# Mutating a nanobody against a DUF4258 protein

The target was a DUF4258 domain-containing protein from Puniceispirillum, possibly just one domain of it: MTKPTALTPARATKMVWKLAANDLTTWIQRVHFKEQLAKRNLIVADVRYLLKFGYVYDDAEKSSQDGFWKYKVEGKTPNSHNRSLVVVIVPDFDTKMIKFITIFWKDEYPMRNPSGMLE

The starting nanobody was: QVQLVESGGGLVQAGDSLRLSCAASGRTFKAYLMGWFRQALGKEREFVAVINVIVDSTYYTDSVKGRFTISRDNAKNTVYLQMNSLKPEDTAVYYCARDREGPGVILISPEDVAYWGQGTQVTVSS

Modelled complex:
């Protein structure tokens, strides 16, 4: 069977914006993601802003779930104090769902990619 | 060579409304984010509002929520700021701002702005 191909960064950016702008989109937030958010004194509003106004710059990585892809959405938020955030998501554009993997400050991992830490 | 031209500023009384316009001209970059900043005398330029022109998502600084509305007309490459219930604290030069297509431009801090307009003065007397 043919599996979906990853979106390019530019296309992923626009598709994530569309998902974030849709009030019916389901957010799946597991314990790890909530812990990473709280650890950094960030709130859900920061994540919502990041999805609505942030950018995907890196190529997608395969998710542990077959046929799905991880995207890093990057940007600053009103509560980021001029630091760039990275949220790692696995969107399902057909069912309008977003699974949140982790969030971190871009300057925490300048030489590493933590997106694969928790699948 | 993108030029942003603000208009609609002026002197008004507290409680009045104004509508600012920002028209883009010149080279046609695809803009994704457009916004407004303001600078009061003796203060740093501060964020007011942003719109994602692809999906119409908006965000406002707390002091203007419920009073100001940002909107856009993509056919005219124009962004508007409807300012209602104006206060003396809203007195400032208002600057239109936009990103450029490409990495690193997020319209929340002045250093992230790719293009600025010339500014339009808004003065609200008590």
């Amino acid at each position: 069977m043919t599996k979906p191909t990853a979106l390019t960064p530019a296309r992923a950016t626009k598709m994530v914006w569309k998902l974030a702008a849709n009030d019916l989109t389901t957010w799946i937030q597991r314990v790890h993601f909530k812990e990473q958010l709280a650890k950094r004194n960030l709130i859900v509003a920061d994540v919502r802003y990041l999805l609505k106004f942030g950018y995907v710059y890196d190529d997608a990585e395969k998710s542990s779930q077959d046929g799905f892809w991880k995207y890093k959405v990057e940007g600053k938020t009103p509560n980021s104090h001029n630091r760039s955030l990275v949220v790692v998501i696995v969107p399902d554009f057909d069912t309008k769902m977003i699974k949140f993997i982790t969030i971190f400050w871009k300057d925490e991992y300048p030489m590493r990619n933590p997106s694969g830490m928790l699948e | 060579q993108v030029q942003l031209v603000e208009s609609g500023g002026g002197l008004v009384q507290a409680g009045d409304s104004l509508r600012l316009s920002c028209a883009a001209s010149g080279r046609t970059f695809k803009a994704y984010l457009m916004g407004w900043f303001r600078q009061a005398l003796g203060k740093e330029r501060e964020f007011v509002a942003v719109i994602n022109v692809i999906v119409d998502s908006t965000y406002y600084t707390d002091s203007v929520k419920g009073r100001f509305t940002i909107s856009r007309d993509n056919a005219k490459n124009t962004v508007y700021l409807q300012m209602n219930s104006l206060k003396p604290e809203d007195t400032a030069v208002y600057y239109c701002a936009r990103d450029r297509e490409g990495p690193g431009v997020i319209l929340i801090s002045p250093e992230d702005v790719a293009y600025w307009g010339q500014g339009t003065q808004v003065t609200v007397s008590s």

The site spanned the target's helical residues Lys14, Trp17, Lys18, Ala21, Tyr49, Lys52 and Phe53, strand residue Gly75, and loop residues including Tyr55, Tyr57, Lys76 to Pro78 and Asn82. All structures and binding effects here were computed, not measured.

Each trial modified the parent, the best design up to that point. Numbering is sequential along each chain, not by an antibody scheme, and residues belong to the nanobody unless introduced as the target's.

## Trial 1: p.Ser57Gly and p.Gly102Met

Ser57 in CDR2 rested against target Lys52, while Gly102 in CDR3 grazed target Tyr57. The pair brought a large predicted loss and was dropped. No reliable binding pose emerged, so the contacts offered no explanation.

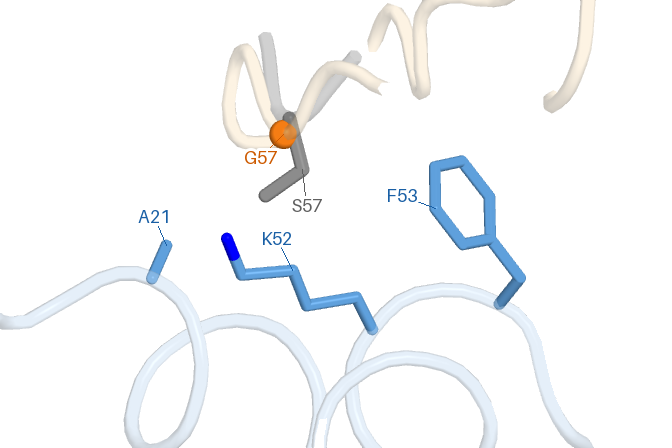
Mutation p.Ser57Gly near target Ala21, Lys52 and Phe53, with the old residue gray, the new one orange and the target blue. Each close-up shows one of several predicted models, with close polar atoms joined by dashes; a bond that most other predictions lack is treated as absent in the text.

## Trial 2: p.Ile54Leu and p.Ile108Leu

Ile54 in CDR2 lay against target Trp17, and Ile108 in CDR3 against target Tyr49 and Pro78. A large predicted gain made this the new parent.

Leu54 reached target Lys14 as well as Trp17, and Leu108 met target Thr77 and Pro78. Leu33 picked up target Phe53, Tyr32 left target Tyr55, and Lys30 no longer sat near the like charge of target Lys14. Better fit and less repulsion may both have helped, though neither leucine was tested alone.

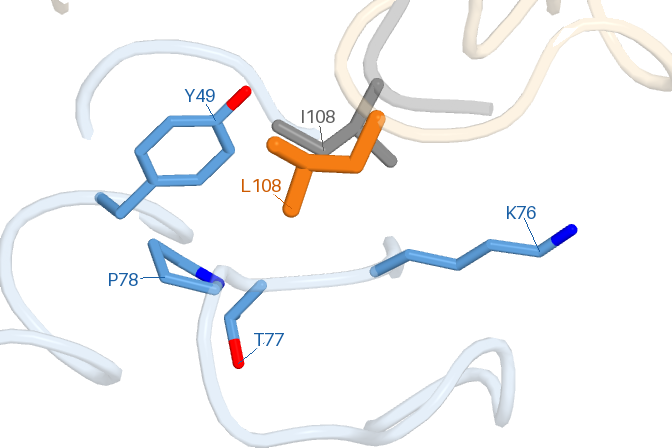
Mutation p.Ile108Leu beside target Tyr49, Lys76, Thr77 and Pro78.

## Trial 3: p.Pro103Tyr

Pro103 in CDR3 packed against target Tyr57. Replacing it gave a predicted loss, and the parent stood. Tyrosine only brushed that ring, suggesting that compact, rigid proline suited the spot better.

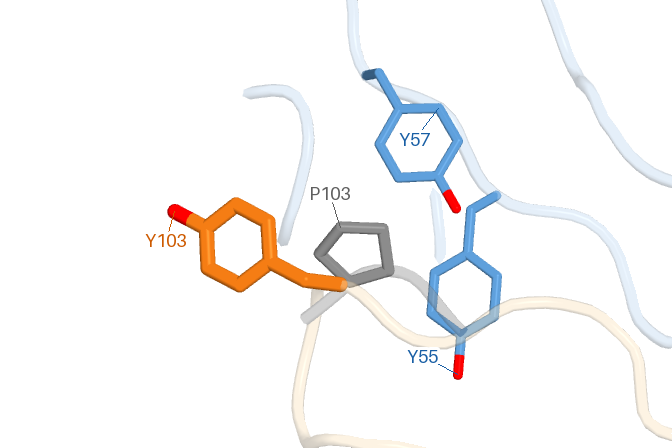
Mutation p.Pro103Tyr beside target Tyr55 and Tyr57.

## Trial 4: p.Ile51Thr and p.Ser57Thr

In CDR2, Ile51 skimmed target Phe53, and Ser57 touched target Lys52 and Phe53. The result was a predicted loss, so neither was kept. Thr57 traded target Phe53 for Ala21, while Thr51 stayed peripheral. That shift, or the greater polarity at 51, could have been responsible.

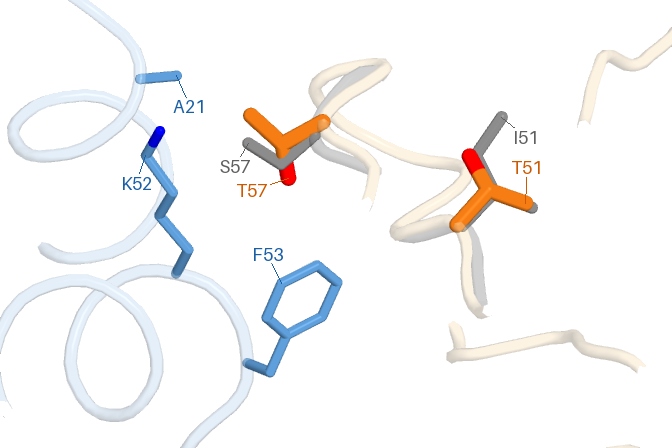
Mutations p.Ser57Thr and p.Ile51Thr near target Ala21, Lys52 and Phe53.

## Trial 5: p.Val50Phe and p.Val105Tyr

Val50 in CDR2 sat against target Phe53, and Val105 in CDR3 grazed target Tyr57. This pair was discarded after a large predicted loss. Phe50 added target Tyr49 to its contacts, and Tyr105 merely brushed target Tyr55. The extra bulk may have crowded the interface.

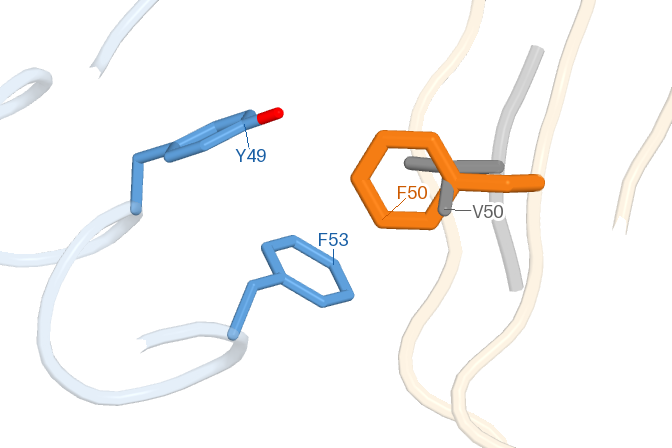
Mutation p.Val50Phe beside target Tyr49 and Phe53.

## Trial 6: p.Leu33Ala and p.Gly102Gln

Leu33 in CDR1 packed against target Phe53 and Tyr55, and Gly102 lightly touched the latter. A large predicted loss left the parent in place. Neither new residue held a steady contact, and Ser57 lost target Phe53. Alanine was probably too short to reach the rings, though Gln102 may have contributed.

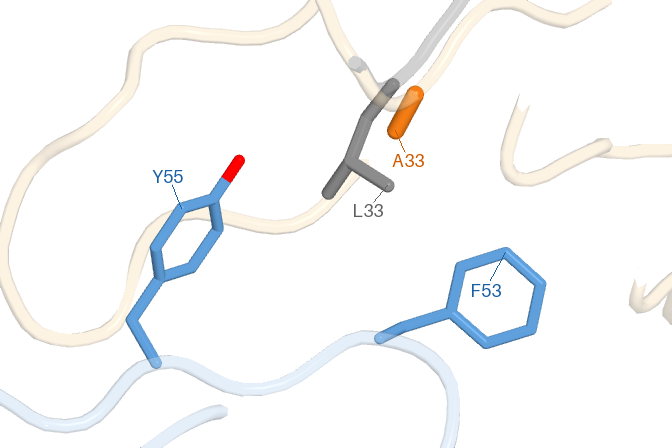
Mutation p.Leu33Ala near target Phe53 and Tyr55.

## Trial 7: p.Tyr32Gln

Tyr32 in CDR1 lay against target Lys14 and Trp17 and hydrogen-bonded to the lysine. The mutation caused a large predicted loss and was rejected. Glutamine kept no lasting contact, presumably because it could not replace the ring's broad packing surface.

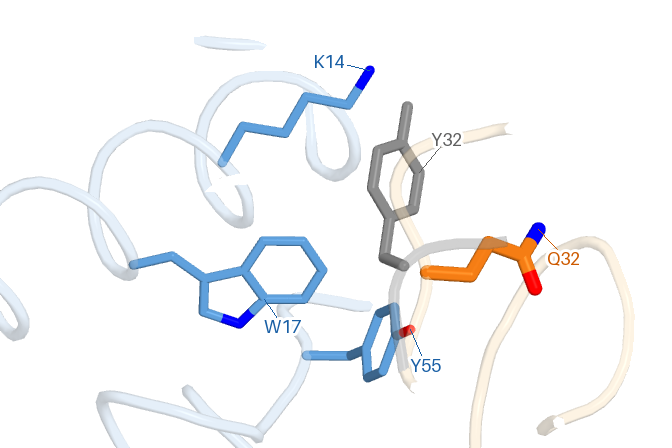
Mutation p.Tyr32Gln near target Lys14, Trp17 and Tyr55.

## Trial 8: p.Glu101Asp and p.Val105Thr

In CDR3, Glu101 had no stable target contact, and Val105 skimmed target Tyr57. Together the mutations yielded a predicted gain and were carried forward. Asp101 remained out of contact and Thr105 only brushed target Tyr55 and Tyr57, leaving the gain unexplained.

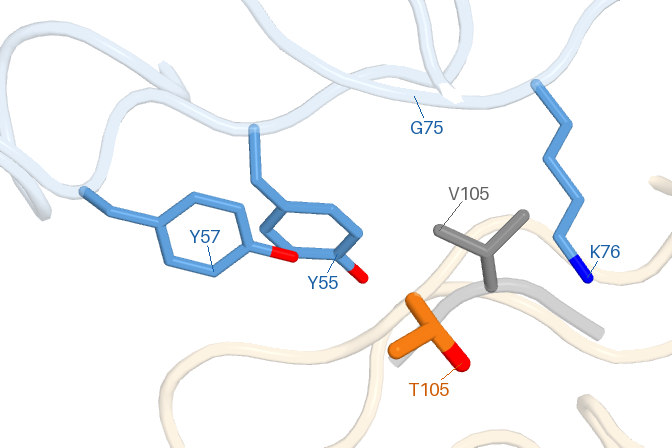
Mutation p.Val105Thr near target Tyr55, Tyr57, Gly75 and Lys76.

## Trial 9: p.Val50Ile and p.Thr58Trp

Val50 packed against target Phe53, which Thr58 in CDR2 only grazed. The parent was retained after a predicted loss. Both replacements made the same contacts as before, so the cause was unclear.

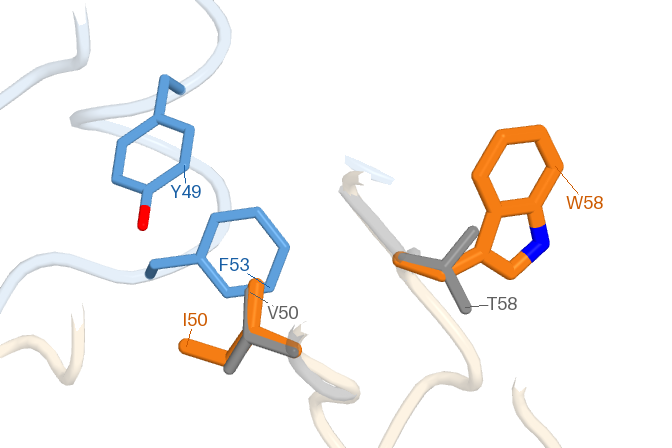
Mutations p.Val50Ile and p.Thr58Trp near target Tyr49 and Phe53.

## Trial 10: p.Val50Phe

Val50, still against target Phe53, now changed alone. The predicted loss was large, and valine stayed.

Phe50 again reached target Tyr49 as well, but Leu33 lost target Tyr55, Leu108 lost target Lys76, and Ser109 lost its hydrogen bond to target Asn82. The ring seemed to push other parts of the nanobody out of position.

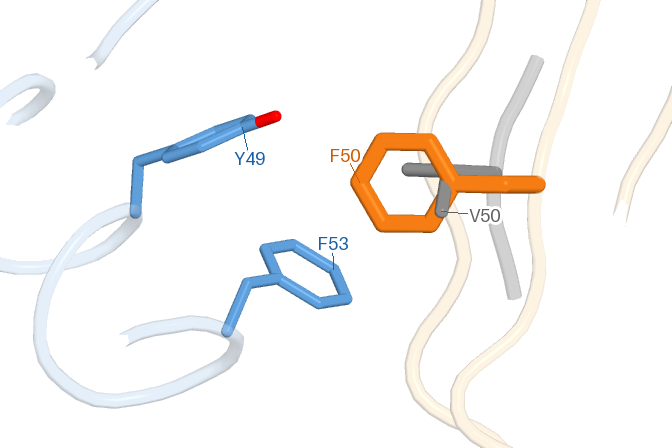
Mutation p.Val50Phe, made alone, beside target Tyr49 and Phe53.

## Trial 11: p.Leu33Asp and p.Glu111Thr

Leu33 contacted target Phe53 and Tyr55, while Glu111 in CDR3 formed a salt bridge with target Lys76 and a hydrogen bond with target Asn82. The pair was set aside with a large predicted loss.

Asp33 hardly reached target Phe53, Thr111 held no steady contact, and Ser109 let go of target Asn82. Putting a charge beside aromatic rings and removing one beside a lysine could each have been costly.

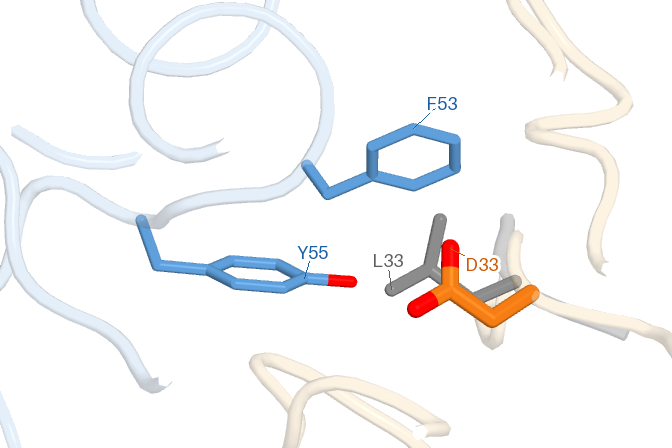
Mutation p.Leu33Asp near target Phe53 and Tyr55.

## Trial 12: p.Gly104Ile and p.Leu108Thr

In CDR3, the backbone of Gly104 hydrogen-bonded to target Tyr57, and Leu108 covered target Lys76, Thr77 and Pro78. A large predicted loss ruled out the pair.

Ile104 preserved the bond, but Thr108 met only target Tyr49 and Pro78, and Glu111 lost its bond to target Asn82. Threonine may have been too small, or isoleucine may have strained the loop.

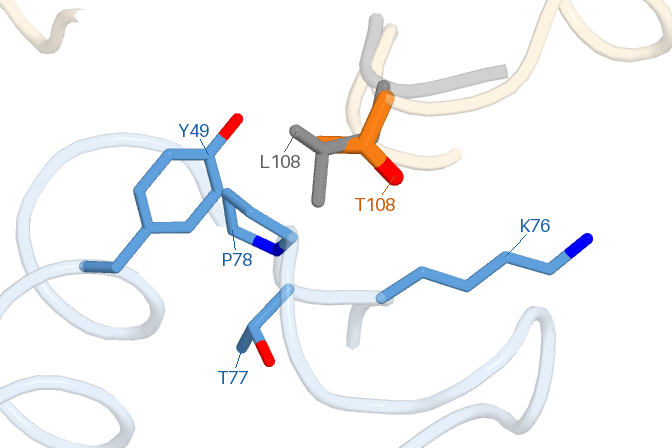
Mutation p.Leu108Thr beside target Tyr49, Lys76, Thr77 and Pro78.

## Trial 13: p.Gly102Arg and p.Ile106Val

Gly102 had no persistent contact, whereas Ile106 in CDR3 nestled among target Tyr49, Phe53, Gly54, Gly75 and Lys76. Predicted binding was essentially unchanged, and the parent stayed. Arg102 found no steady partner and Val106 lost both target glycines, suggesting that those contacts were dispensable.

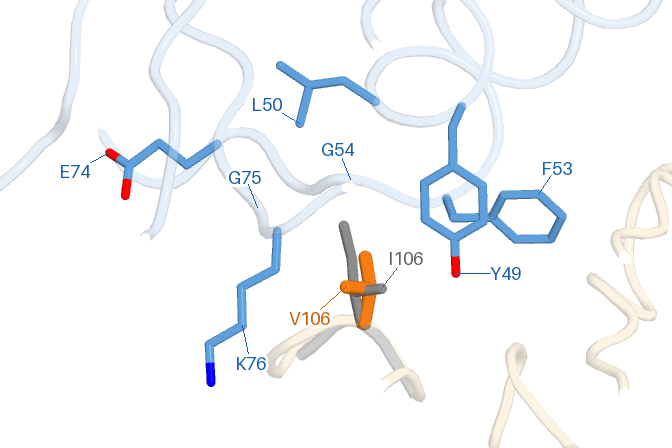
Mutation p.Ile106Val among target Tyr49, Phe53, Gly54, Gly75 and Lys76.

## Trial 14: p.Tyr59Ile and p.Asp112Glu

Tyr59 in CDR2 lay against target Tyr49, Phe53 and Pro78, and Asp112 in CDR3 packed against target Lys76 and salt-bridged to it. The mutations produced a predicted loss and were not adopted.

Ile59 kept those partners and Glu112 kept the bridge, without the packing. Leu54 gained target Lys18, but Ile106 lost target Tyr49, and the hydrogen bonds from Tyr32 and Ser109 disappeared. The pose may have shifted.

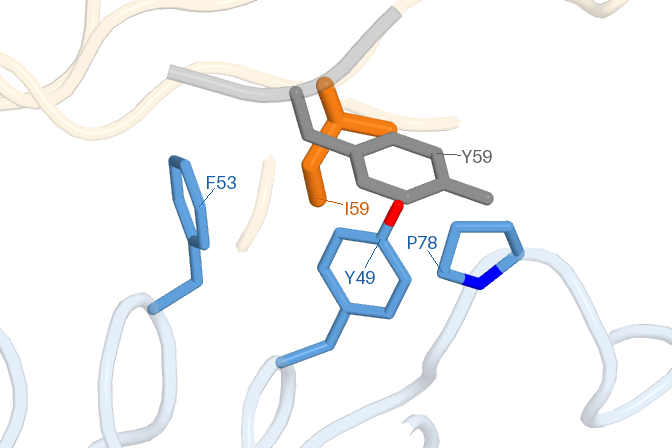
Mutation p.Tyr59Ile beside target Tyr49, Phe53 and Pro78.

## Trial 15: p.Ile106Asn

Ile106 packed among target Tyr49, Phe53, Gly54, Gly75 and Lys76 without hydrogen bonding. Asparagine gave a predicted gain and joined the parent.

It kept all that packing except target Gly54, hydrogen-bonded to the backbone of target Lys76, and bonded through its own backbone to target Tyr49. Its amide likely satisfied a polar group that isoleucine and valine could not.

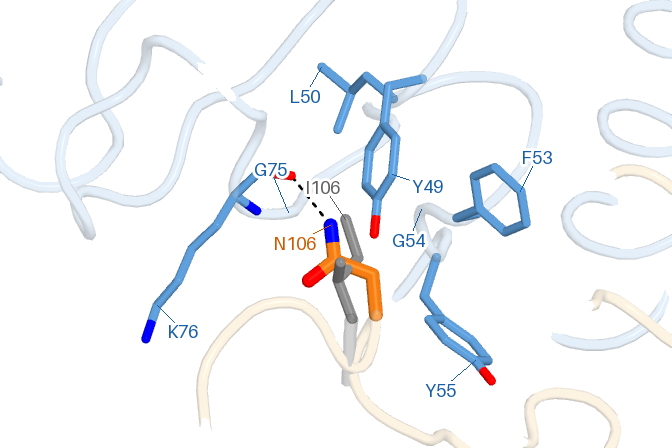
Mutation p.Ile106Asn among target Tyr49, Phe53, Gly75 and Lys76.

## Trial 16: p.Asn52Val

Asn52 in CDR2 touched target Trp17 and Phe53 and hydrogen-bonded to the backbone of target Lys52. A predicted loss followed, so asparagine remained.

Valine kept the packing but lacked the bond. Ala31, Leu33 and Leu54 gained contacts, while Tyr32 lost its hold on target Lys14 and Trp17. The missing bond may have helped position the neighboring loop.

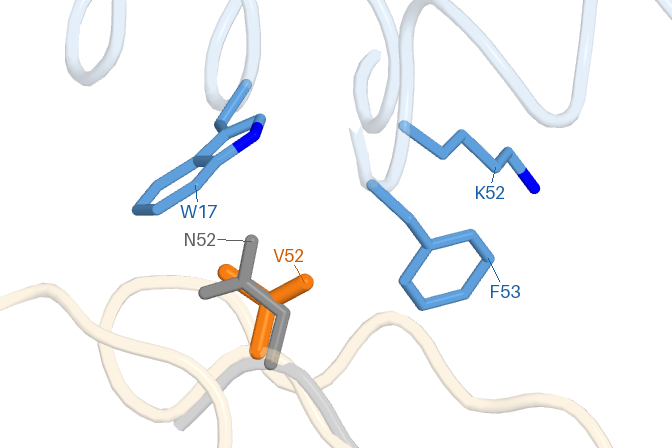
Mutation p.Asn52Val beside target Trp17, Lys52 and Phe53.

## Trial 17: p.Thr105Val

Thr105 brushed target Phe53, Tyr55 and Tyr57. Restoring valine made no appreciable predicted difference, and the parent was kept. Val105 skimmed only the tyrosines, and the backbone of Asn106 lost its bond to target Tyr49. Neither that bond nor the threonine hydroxyl appeared essential in this design.

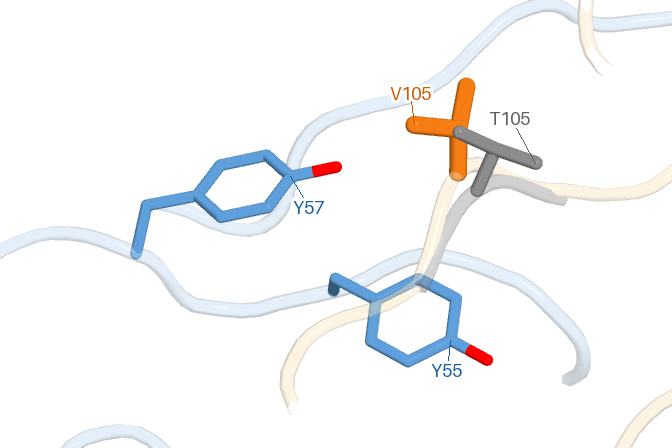
Mutation p.Thr105Val near target Tyr55 and Tyr57.

## The best design

The design from trial 15 carried p.Ile54Leu, p.Glu101Asp, p.Val105Thr, p.Ile106Asn and p.Ile108Leu. It showed a large predicted gain over the start, with a confidently modelled interface.

Its sequence was: QVQLVESGGGLVQAGDSLRLSCAASGRTFKAYLMGWFRQALGKEREFVAVINVLVDSTYYTDSVKGRFTISRDNAKNTVYLQMNSLKPEDTAVYYCARDRDGPGTNLLSPEDVAYWGQGTQVTVSS

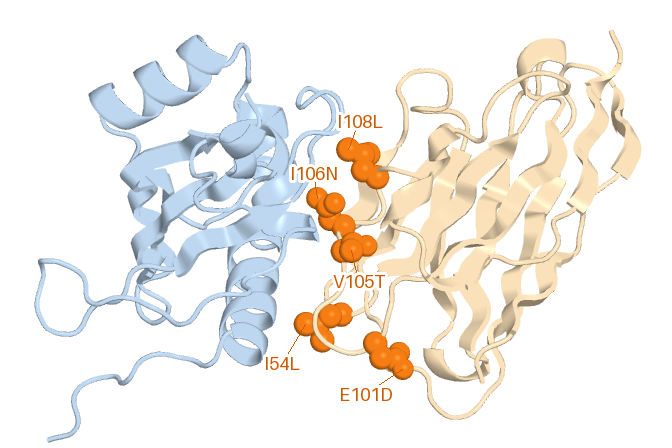
The final complex, with the target pale blue, the nanobody pale orange and the changed side chains as orange spheres.

## What this target wants

The predictions favored close-fitting side chains over the target's aromatic rings: Tyr32 at target Lys14 and Trp17, Val50 at target Phe53, and Pro103 at target Tyr57. Paired mutations also supported Leu33, Leu54, Tyr59 and Leu108, with less certain individual credit.

They also favored asparagine at 52 and 106, where it could hydrogen-bond to the target's backbone. Acidic Glu111 and Asp112 complemented target Lys76, although neither was tested alone. Positions 102 and 105 showed some tolerance.

The predictions argued against large rings at 50 or 103, removing the ring at 32, and replacing either asparagine with a hydrophobic residue. More tentatively, they disfavored small or charged residues at 33 and a positive charge close to target Lys14.